Refining a minibinder against a Hahella aminotransferase

The target is a protein annotated as an aminotransferase from an unclassified Hahella, and the sequence used may be just one domain of it. The site is mostly helical, with nonpolar side chains lying beside acidic and basic ones. All structures and binding outcomes here come from computation, with no experiment behind them.

Target sequence: MKLLEFIDRVKKRPGMYLYGDNPLNSLEMMIYGYEVALKNHAIEGDLCNFRAEFNNYLFKALGWSTSRGWSNAIVANTASTEEATEIFFDLVGRFVLLKYGIKSSIYDG

Starting binder, 68 residues: SVSEEGLTEDEKRINRAAARDVAEFARLLEEAGGDTREIKRLILKMRIFVAMSPYEPAGARIIAEYEQ

In silico complex, binder last:
Amino acid sequence: MKLLEFIDRVKKRPGMYLYGDNPLNSLEMMIYGYEVALKNHAIEGDLCNFRAEFNNYLFKALGWSTSRGWSNAIVANTASTEEATEIFFDLVGRFVLLKYGIKSSIYDG
Amino acid sequence: SVSEEGLTEDEKRINRAAARDVAEFARLLEEAGGDTREIKRLILKMRIFVAMSPYEPAGARIIAEYEQ
């Protein structure tokens, strides 16, 4: 899945992708833009509902409000930008394992 | 560990991974001692990796003790 490959690339080289005052929100918007493009072009076979499904996962698994998106939910529940970024990658890895049975190398170890 | 009867091979893998993670988190929590920030971080990670696993209930019990 191309979206998961992108997220793995971000984890390996965060300085290349995570910028600004709220880096996870920037990433959320990039992923959402990708989802909109998939839907607008009727492209199948990738995570085209990631925002909605990941928001629901955070609410069901952790009880976190995602009314302002998953990035703000993670930031609100962590002590620093660095911790928020680490927790995001942990959450994505668990989400894809539980939903699709896909083991992510992002979170081993 | 808990019974793996009736589990698929993927479910067994998830259960074994959760069991290993519980042991590691228990060790890390002991090492954290009174470091409240590290304890909170570890408990959050346990909620992500362990407490939501239907195959390994020990994590949920540990989390409940710290959040009490």

The binder begins by docking mainly through helix 2. Its Leu44 rests on target Trp64 and Ile87, and its Ile48 on Ile87, Asp90, Leu91 and Arg94. Binder Arg41 forms a salt bridge with target Glu86, and binder Lys45 with both Glu86 and Asp90. Each step applies a set of swaps to the parent sequence, meaning the best design so far, and is judged against it.

The first step, D21H+M52A, gives a large predicted loss. Binder Asp21, in helix 1, has no steady target contact, while Met52, in the loop after helix 2, lies against target Ala61. Alanine is much shorter than methionine, so lost nonpolar contact is a plausible cause. The variant cannot be placed on the target with confidence, so its own contacts are unknown.

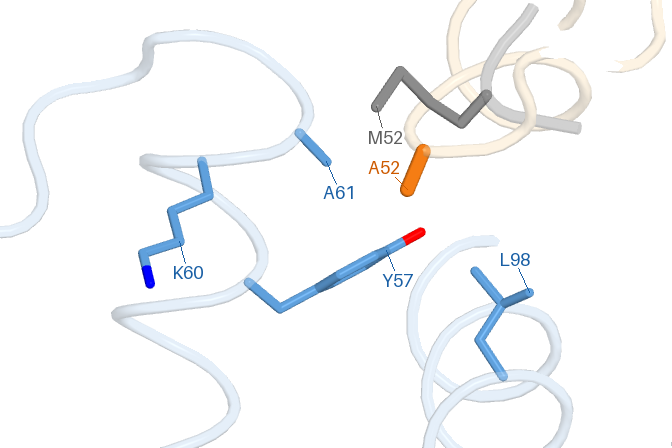
M52A near target Tyr57, Lys60, Ala61 and Leu98, with the old side chain gray, the new one orange and target residues blue. Only one of the repeated predictions is pictured each time, with dashes for its possible hydrogen bonds; the text follows the consensus of the predictions, so the two can differ.

With R47H+F49M, predicted affinity falls. Binder Arg47 lies along target Leu62 and hydrogen bonds to its backbone, while binder Phe49 rests on Asp90 and Tyr107. Histidine may be too short for that hydrogen bond, and methionine lacks the flat ring. No reliable pose emerges to tell these explanations apart.

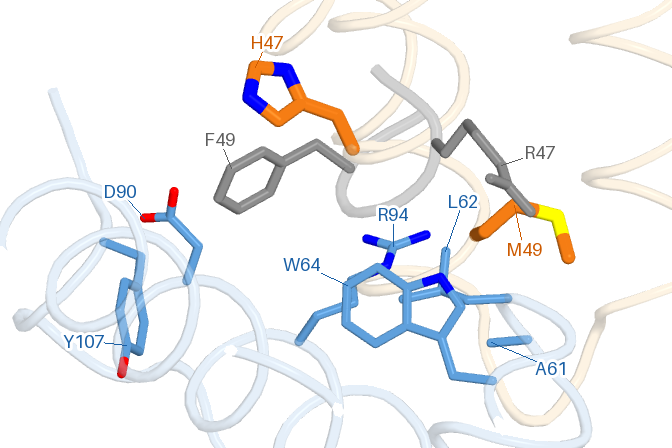
R47H+F49M overlaid on the parent pose, near target Leu62, Asp90, Arg94 and Tyr107.

Next comes D21H+A51D+A58L, and the modelled interface deteriorates sharply. None of these binder positions, in helix 1, the loop and helix 3 respectively, touches the target steadily in the parent, and the variant's placement is uncertain. The contacts do not explain this result.

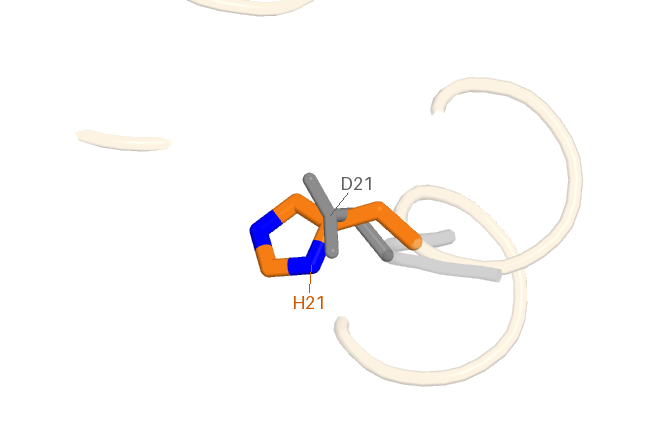
D21H overlaid on the parent pose, with no target residue close enough to draw.

K45P+S53P is predicted to destabilize the complex. Proline cannot replace the salt bridges from binder Lys45 to target Glu86 and Asp90, and it lacks the backbone NH that a mid-helix position needs. Binder Ser53, in the loop, only grazes target Arg94. The variant has no dependable pose, and position 45 is the likelier source of trouble.

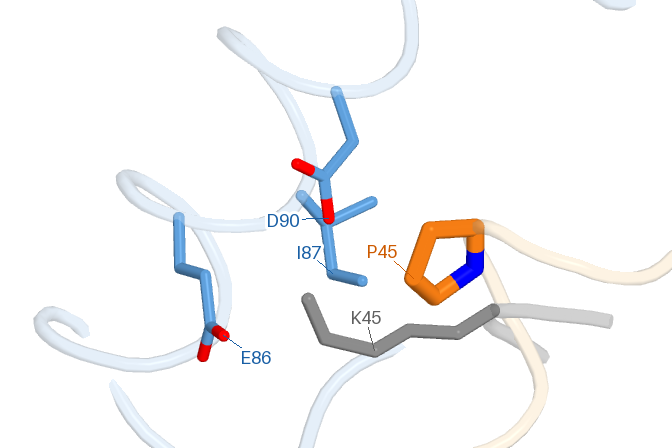
K45P overlaid on the parent pose, near target Glu86, Ile87 and Asp90.

I14L+K45D+R47Y also brings a predicted loss. Binder Ile14 just brushes target Arg94 and Leu97, so leucine looks like a mild change. Aspartate at 45, however, would face the target acids that lysine pairs with, and tyrosine at 47 gives up arginine's flexible reach toward the Leu62 backbone. Without a trustworthy pose, these remain inferences.

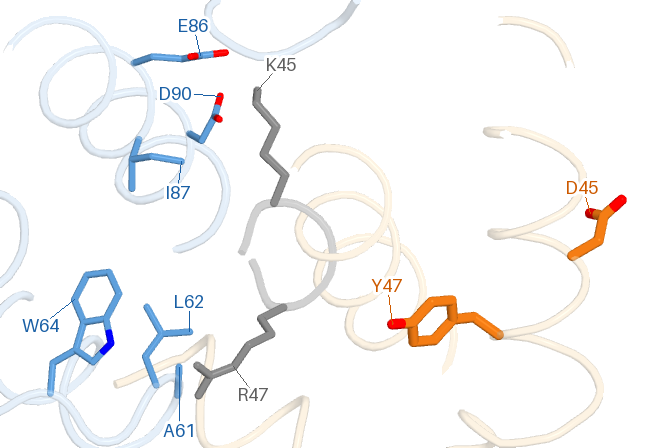
K45D+R47Y overlaid on the parent pose, near target Leu62, Trp64, Glu86 and Asp90.

Predicted affinity falls steeply with L44A+F49Q+M52D. In the parent, binder Leu44 covers target Trp64 and Ile87, Phe49 meets Asp90 and Tyr107, and Met52 meets Ala61. Each large hydrophobic side chain becomes small, polar or charged, and the binder no longer docks convincingly. Less buried nonpolar surface is the probable reason, though no single swap can be blamed.

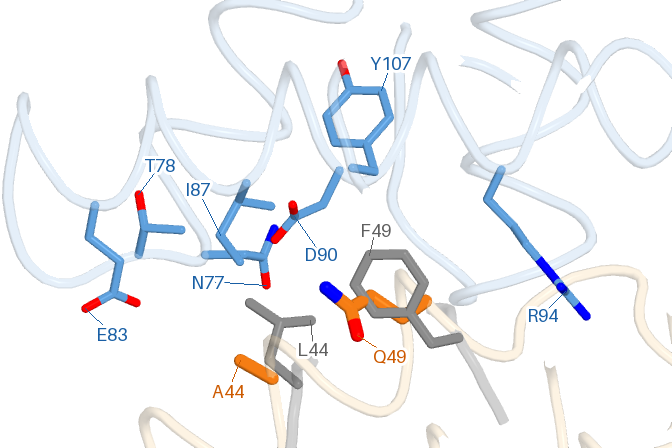
L44A+F49Q overlaid on the parent pose, near target Glu83, Ile87, Asp90 and Tyr107.

Under K45Y+I48A, the modelled interface deteriorates. Binder Ile48 sits at the center of the site, against target Ile87, Leu91, Asp90 and Arg94, and alanine would leave much of that space empty. Tyrosine at 45 offers no positive charge to target Glu86 and Asp90. Either change could account for the variant's uncertain docking.

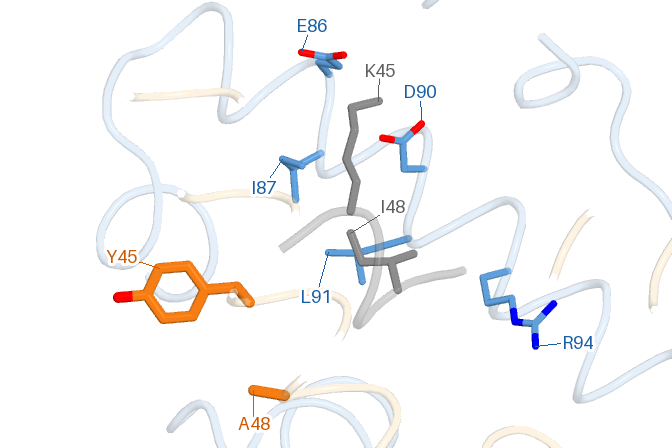
K45Y+I48A overlaid on the parent pose, near target Glu86, Ile87, Asp90, Leu91 and Arg94.

The pair K45Y+R47E produces a large predicted loss and no credible pose. Binder position 45 again loses the charge behind its salt bridges. Glutamate at 47 is normally a hydrogen-bond acceptor, so it cannot stand in for arginine as a donor to the target Leu62 backbone. Helix 2 also becomes more negative beside target acids, which may add repulsion.

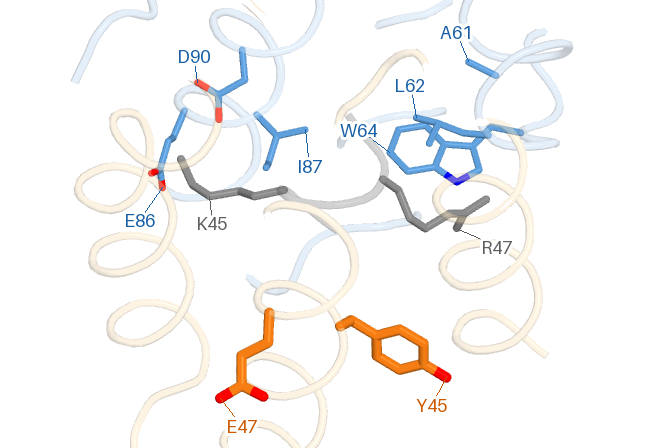
K45Y+R47E overlaid on the parent pose, near target Leu62, Trp64, Glu86 and Asp90.

L44R+I48V lowers predicted affinity. Arginine at binder position 44 would bring a charge to the nonpolar surface of target Trp64 and Ile87. Valine at 48 stays hydrophobic but has one carbon fewer to set against Ile87 and Leu91. The pose is unreliable, but the result fits the idea that this patch needs well-fitted nonpolar side chains.

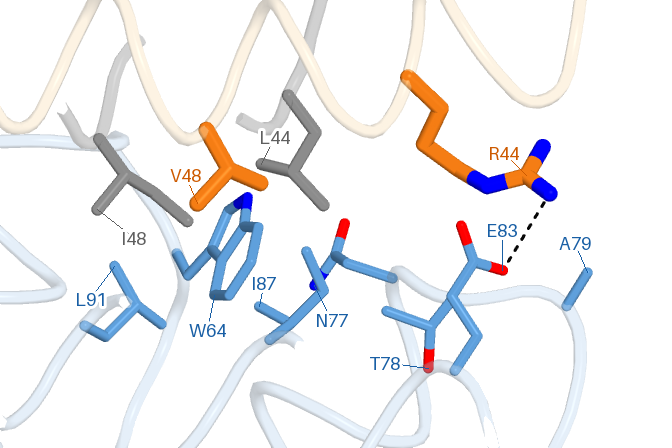
L44R+I48V near target Trp64, Glu83, Ile87 and Leu91.

A17I+D21H yields a large predicted gain and becomes the parent sequence. Neither helix 1 position has a steady contact beforehand. Now binder Ile17 packs against target Leu97, and His21 lightly touches Tyr107. Elsewhere, the binder's Ile14 backbone hydrogen bonds to target Arg94, Phe49 leans on Arg94, and Arg41 packs against Glu86. Helix 1 seems to provide a second anchor. D21H also appears in earlier predicted losses, which points toward Ile17 as the main contributor, although neither swap is tried alone.

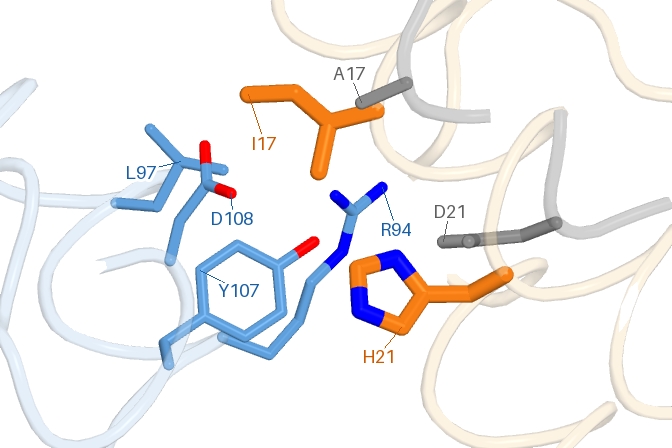
A17I+D21H near target Arg94, Leu97, Tyr107 and Asp108.

With A58L+E65R, predicted affinity rises, and both swaps are carried forward. These binder positions lie in helix 3 and have no steady target contact before or after, so the contacts offer no explanation. An effect on the binder's own packing or overall charge is possible.

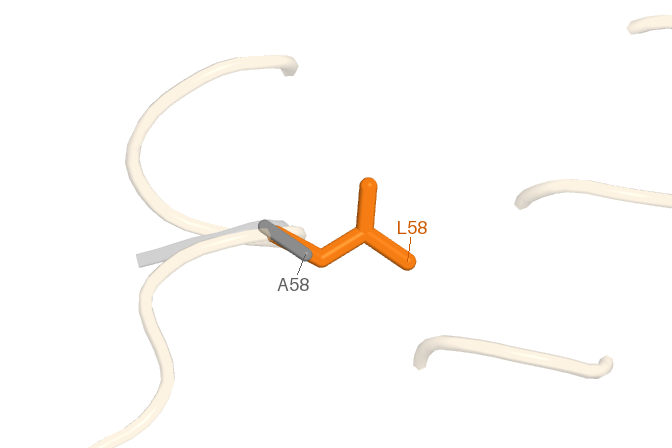
A58L, with no target residue close enough to draw.

D10E+A51D+M52A is predicted to destabilize the complex severely. In the current parent, the binder's loop is well engaged, with Ala51 against target Ala61 and Met52 against Tyr57, Ala61 and Leu98. The swaps put a charge beside this nonpolar surface and shorten the side chain covering it, which may be why no firm pose is found. Binder Asp10, in helix 1, has no steady contact.

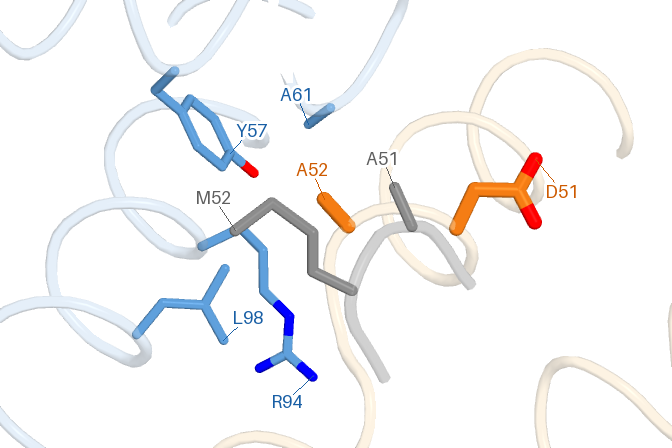
A51D+M52A near target Tyr57, Ala61, Arg94 and Leu98.

D10E+A51D still gives a large predicted loss, again with uncertain docking. Binder Met52 is intact here, so removing it is not necessary for the drop. Since D10E is a conservative change at a position without steady contact, suspicion falls on binder Asp51, whose carboxylate would probably have to shed water to sit against target Ala61.

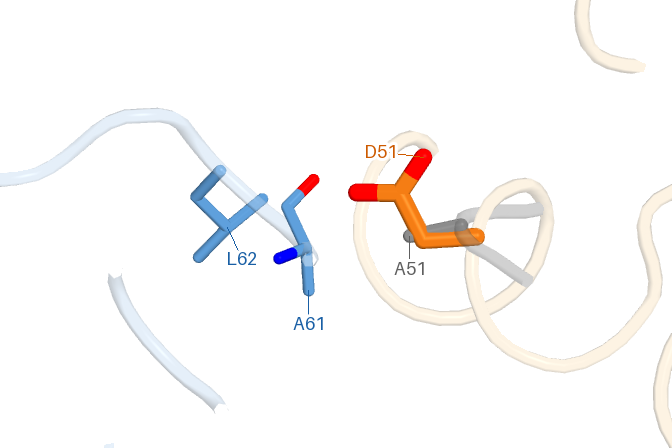
A51D overlaid on the parent pose, near target Ala61 and Leu62.

After R13Y+R47I+I48M, the modelled interface deteriorates greatly and the pose is unresolved. Binder Arg13, in helix 1, lies against target Lys103 in the parent. Isoleucine at 47 has no side-chain donor for the target Leu62 backbone. Methionine at 48 is nonpolar but unbranched and flexible, so it may fit target Ile87 and Leu91 less closely than isoleucine does.

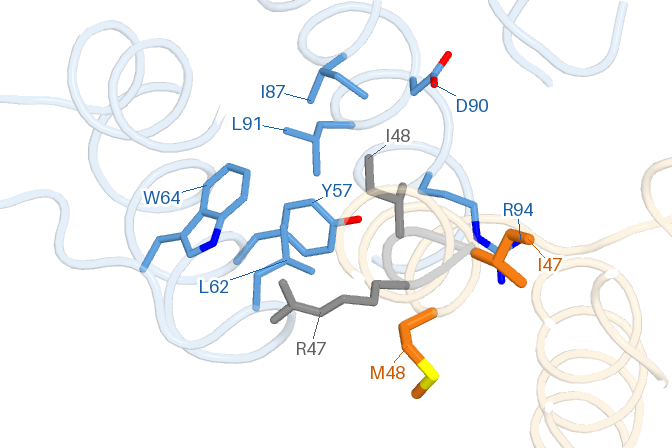
R47I+I48M overlaid on the parent pose, near target Leu62, Trp64, Ile87, Leu91 and Arg94.

R41K+F49V sends predicted affinity far down. Binder Arg41 packs on target Glu83 and pairs with Glu86, and lysine keeps the charge but loses the broad guanidinium group. Binder Phe49 rests on target Arg94 and Tyr107, with its backbone hydrogen bonded to Arg94. Valine probably cannot span that surface, though there is no dependable pose to check.

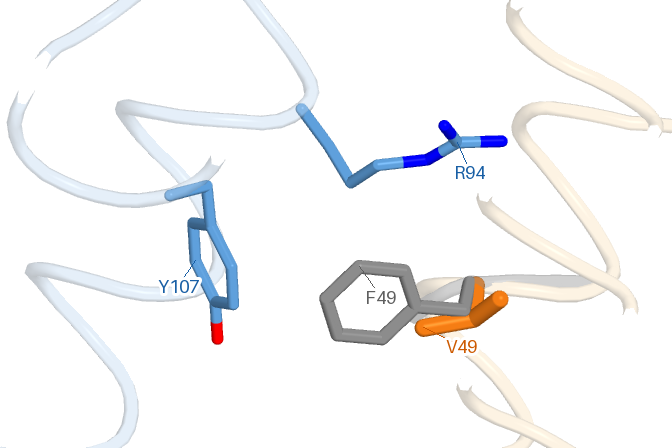
F49V overlaid on the parent pose, near target Arg94 and Tyr107.

Another large predicted loss follows from R41E+R47N. Glutamate at binder position 41 would meet like charges on target Glu83 and Glu86. Asparagine at 47 can donate a hydrogen bond but may fall short of the target Leu62 backbone. The binder finds no settled placement, and the two effects cannot be separated.

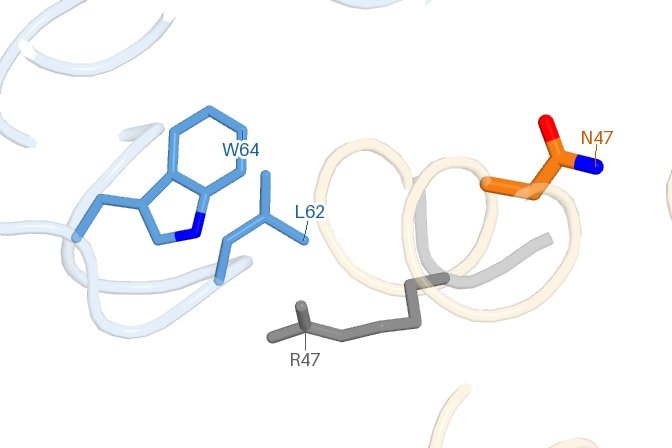
R47N overlaid on the parent pose, near target Leu62 and Trp64.

R41N+F49Y is predicted to destabilize the complex strongly, leaving the pose in doubt. Asparagine at binder position 41 is short and neutral, so it cannot form the salt bridge to target Glu86. Tyrosine at 49 keeps the ring but adds a hydroxyl near target Arg94 and Tyr107. Because Arg41 changes too, this says little about whether that hydroxyl is tolerated.

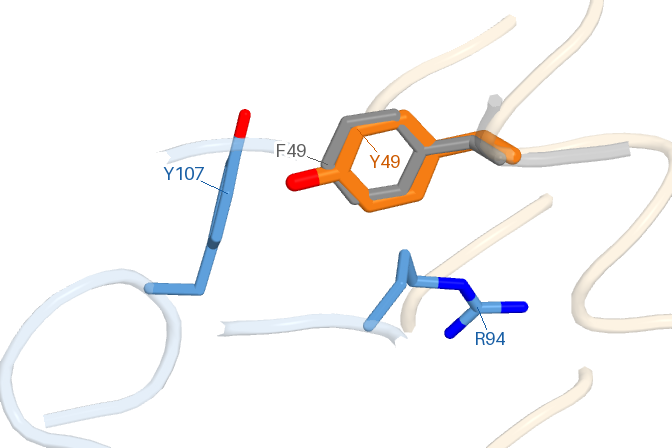
F49Y overlaid on the parent pose, near target Arg94 and Tyr107.

With R13E+A51D, predicted affinity drops heavily and docking is again unreliable. Glutamate at binder position 13 might be expected to suit nearby target Lys103, yet the pair shows no benefit. Every variant carrying A51D has suffered a large predicted loss, which suggests that a charge is unwelcome beside target Ala61, even though the swap is never isolated.

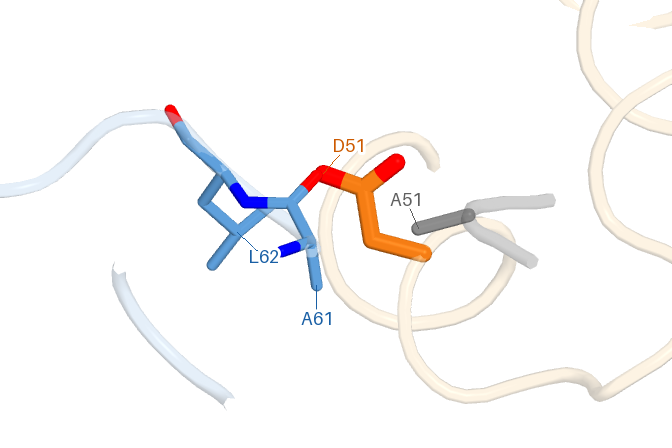
A51D overlaid on the parent pose, near target Ala61 and Leu62.

For A18D+F25L+L28E, all in helix 1, the modelled interface improves, and the swaps are kept. Binder Ala18 only grazes target Arg94, whereas Asp18 forms a salt bridge with it. Positions 25 and 28 have no steady target contact before or after. Binder Ile48 gains contact with target Leu62, and the Ala51 backbone now hydrogen bonds to Arg94. In exchange, binder Ile14 loses its hydrogen bond to Arg94 and its contact with Leu98, and Phe49 stops packing on Arg94. The new charge pair is the most visible explanation, but the swaps share the credit.

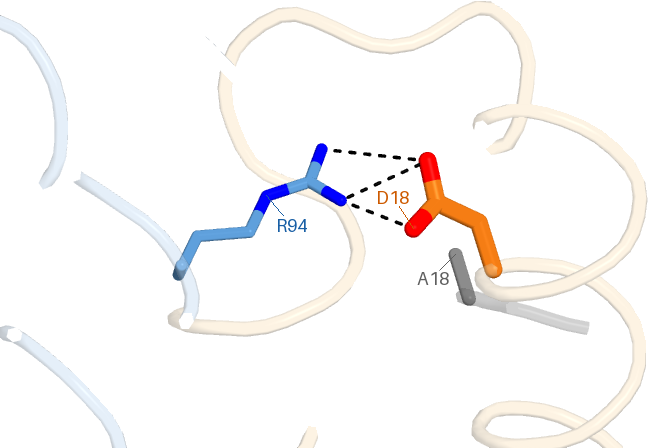
A18D beside target Arg94.

This last variant is the best design overall, with a confidently modelled interface and a large predicted gain over the start. It carries A17I+A18D+D21H+F25L+L28E+A58L+E65R.

Final binder: SVSEEGLTEDEKRINRIDARHVAELARELEEAGGDTREIKRLILKMRIFVAMSPYEPLGARIIARYEQ

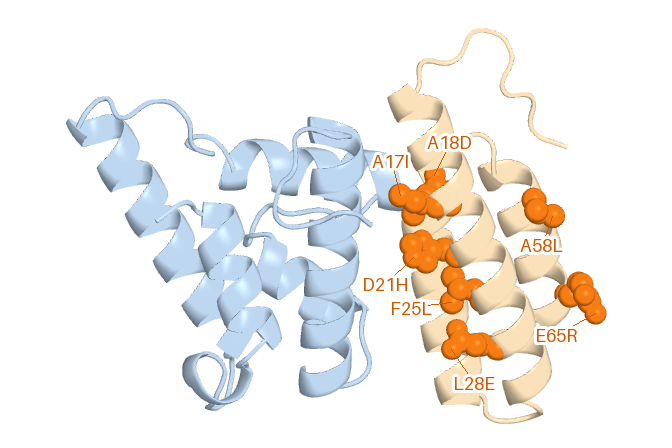
The final complex, with the target pale blue, the binder pale orange and side chains that differ from the start as orange spheres.

The predictions favor a hydrophobic center on binder helix 2, with Leu44 and the branched Ile48 covering target Leu62, Trp64, Ile87 and Leu91. Around it they favor long, positive side chains: Arg41 and Lys45 for target Glu86 and Asp90, and Arg47 for the Leu62 backbone. Binder Phe49 is best left in place by Asp90 and Arg94, and the loop does well with a small Ala51 and a long, nonpolar Met52 at target Ala61 and Tyr57. On helix 1, the favored additions are a hydrophobic Ile17 beside Ile14 on target Leu97, and an acidic Asp18 facing target Arg94.

The predictions argue against acids at binder positions 41, 45, 47 and 51, proline within helix 2, and smaller or charged replacements in the hydrophobic center. Since every step combines swaps, these preferences are firmer as a pattern than for any one residue.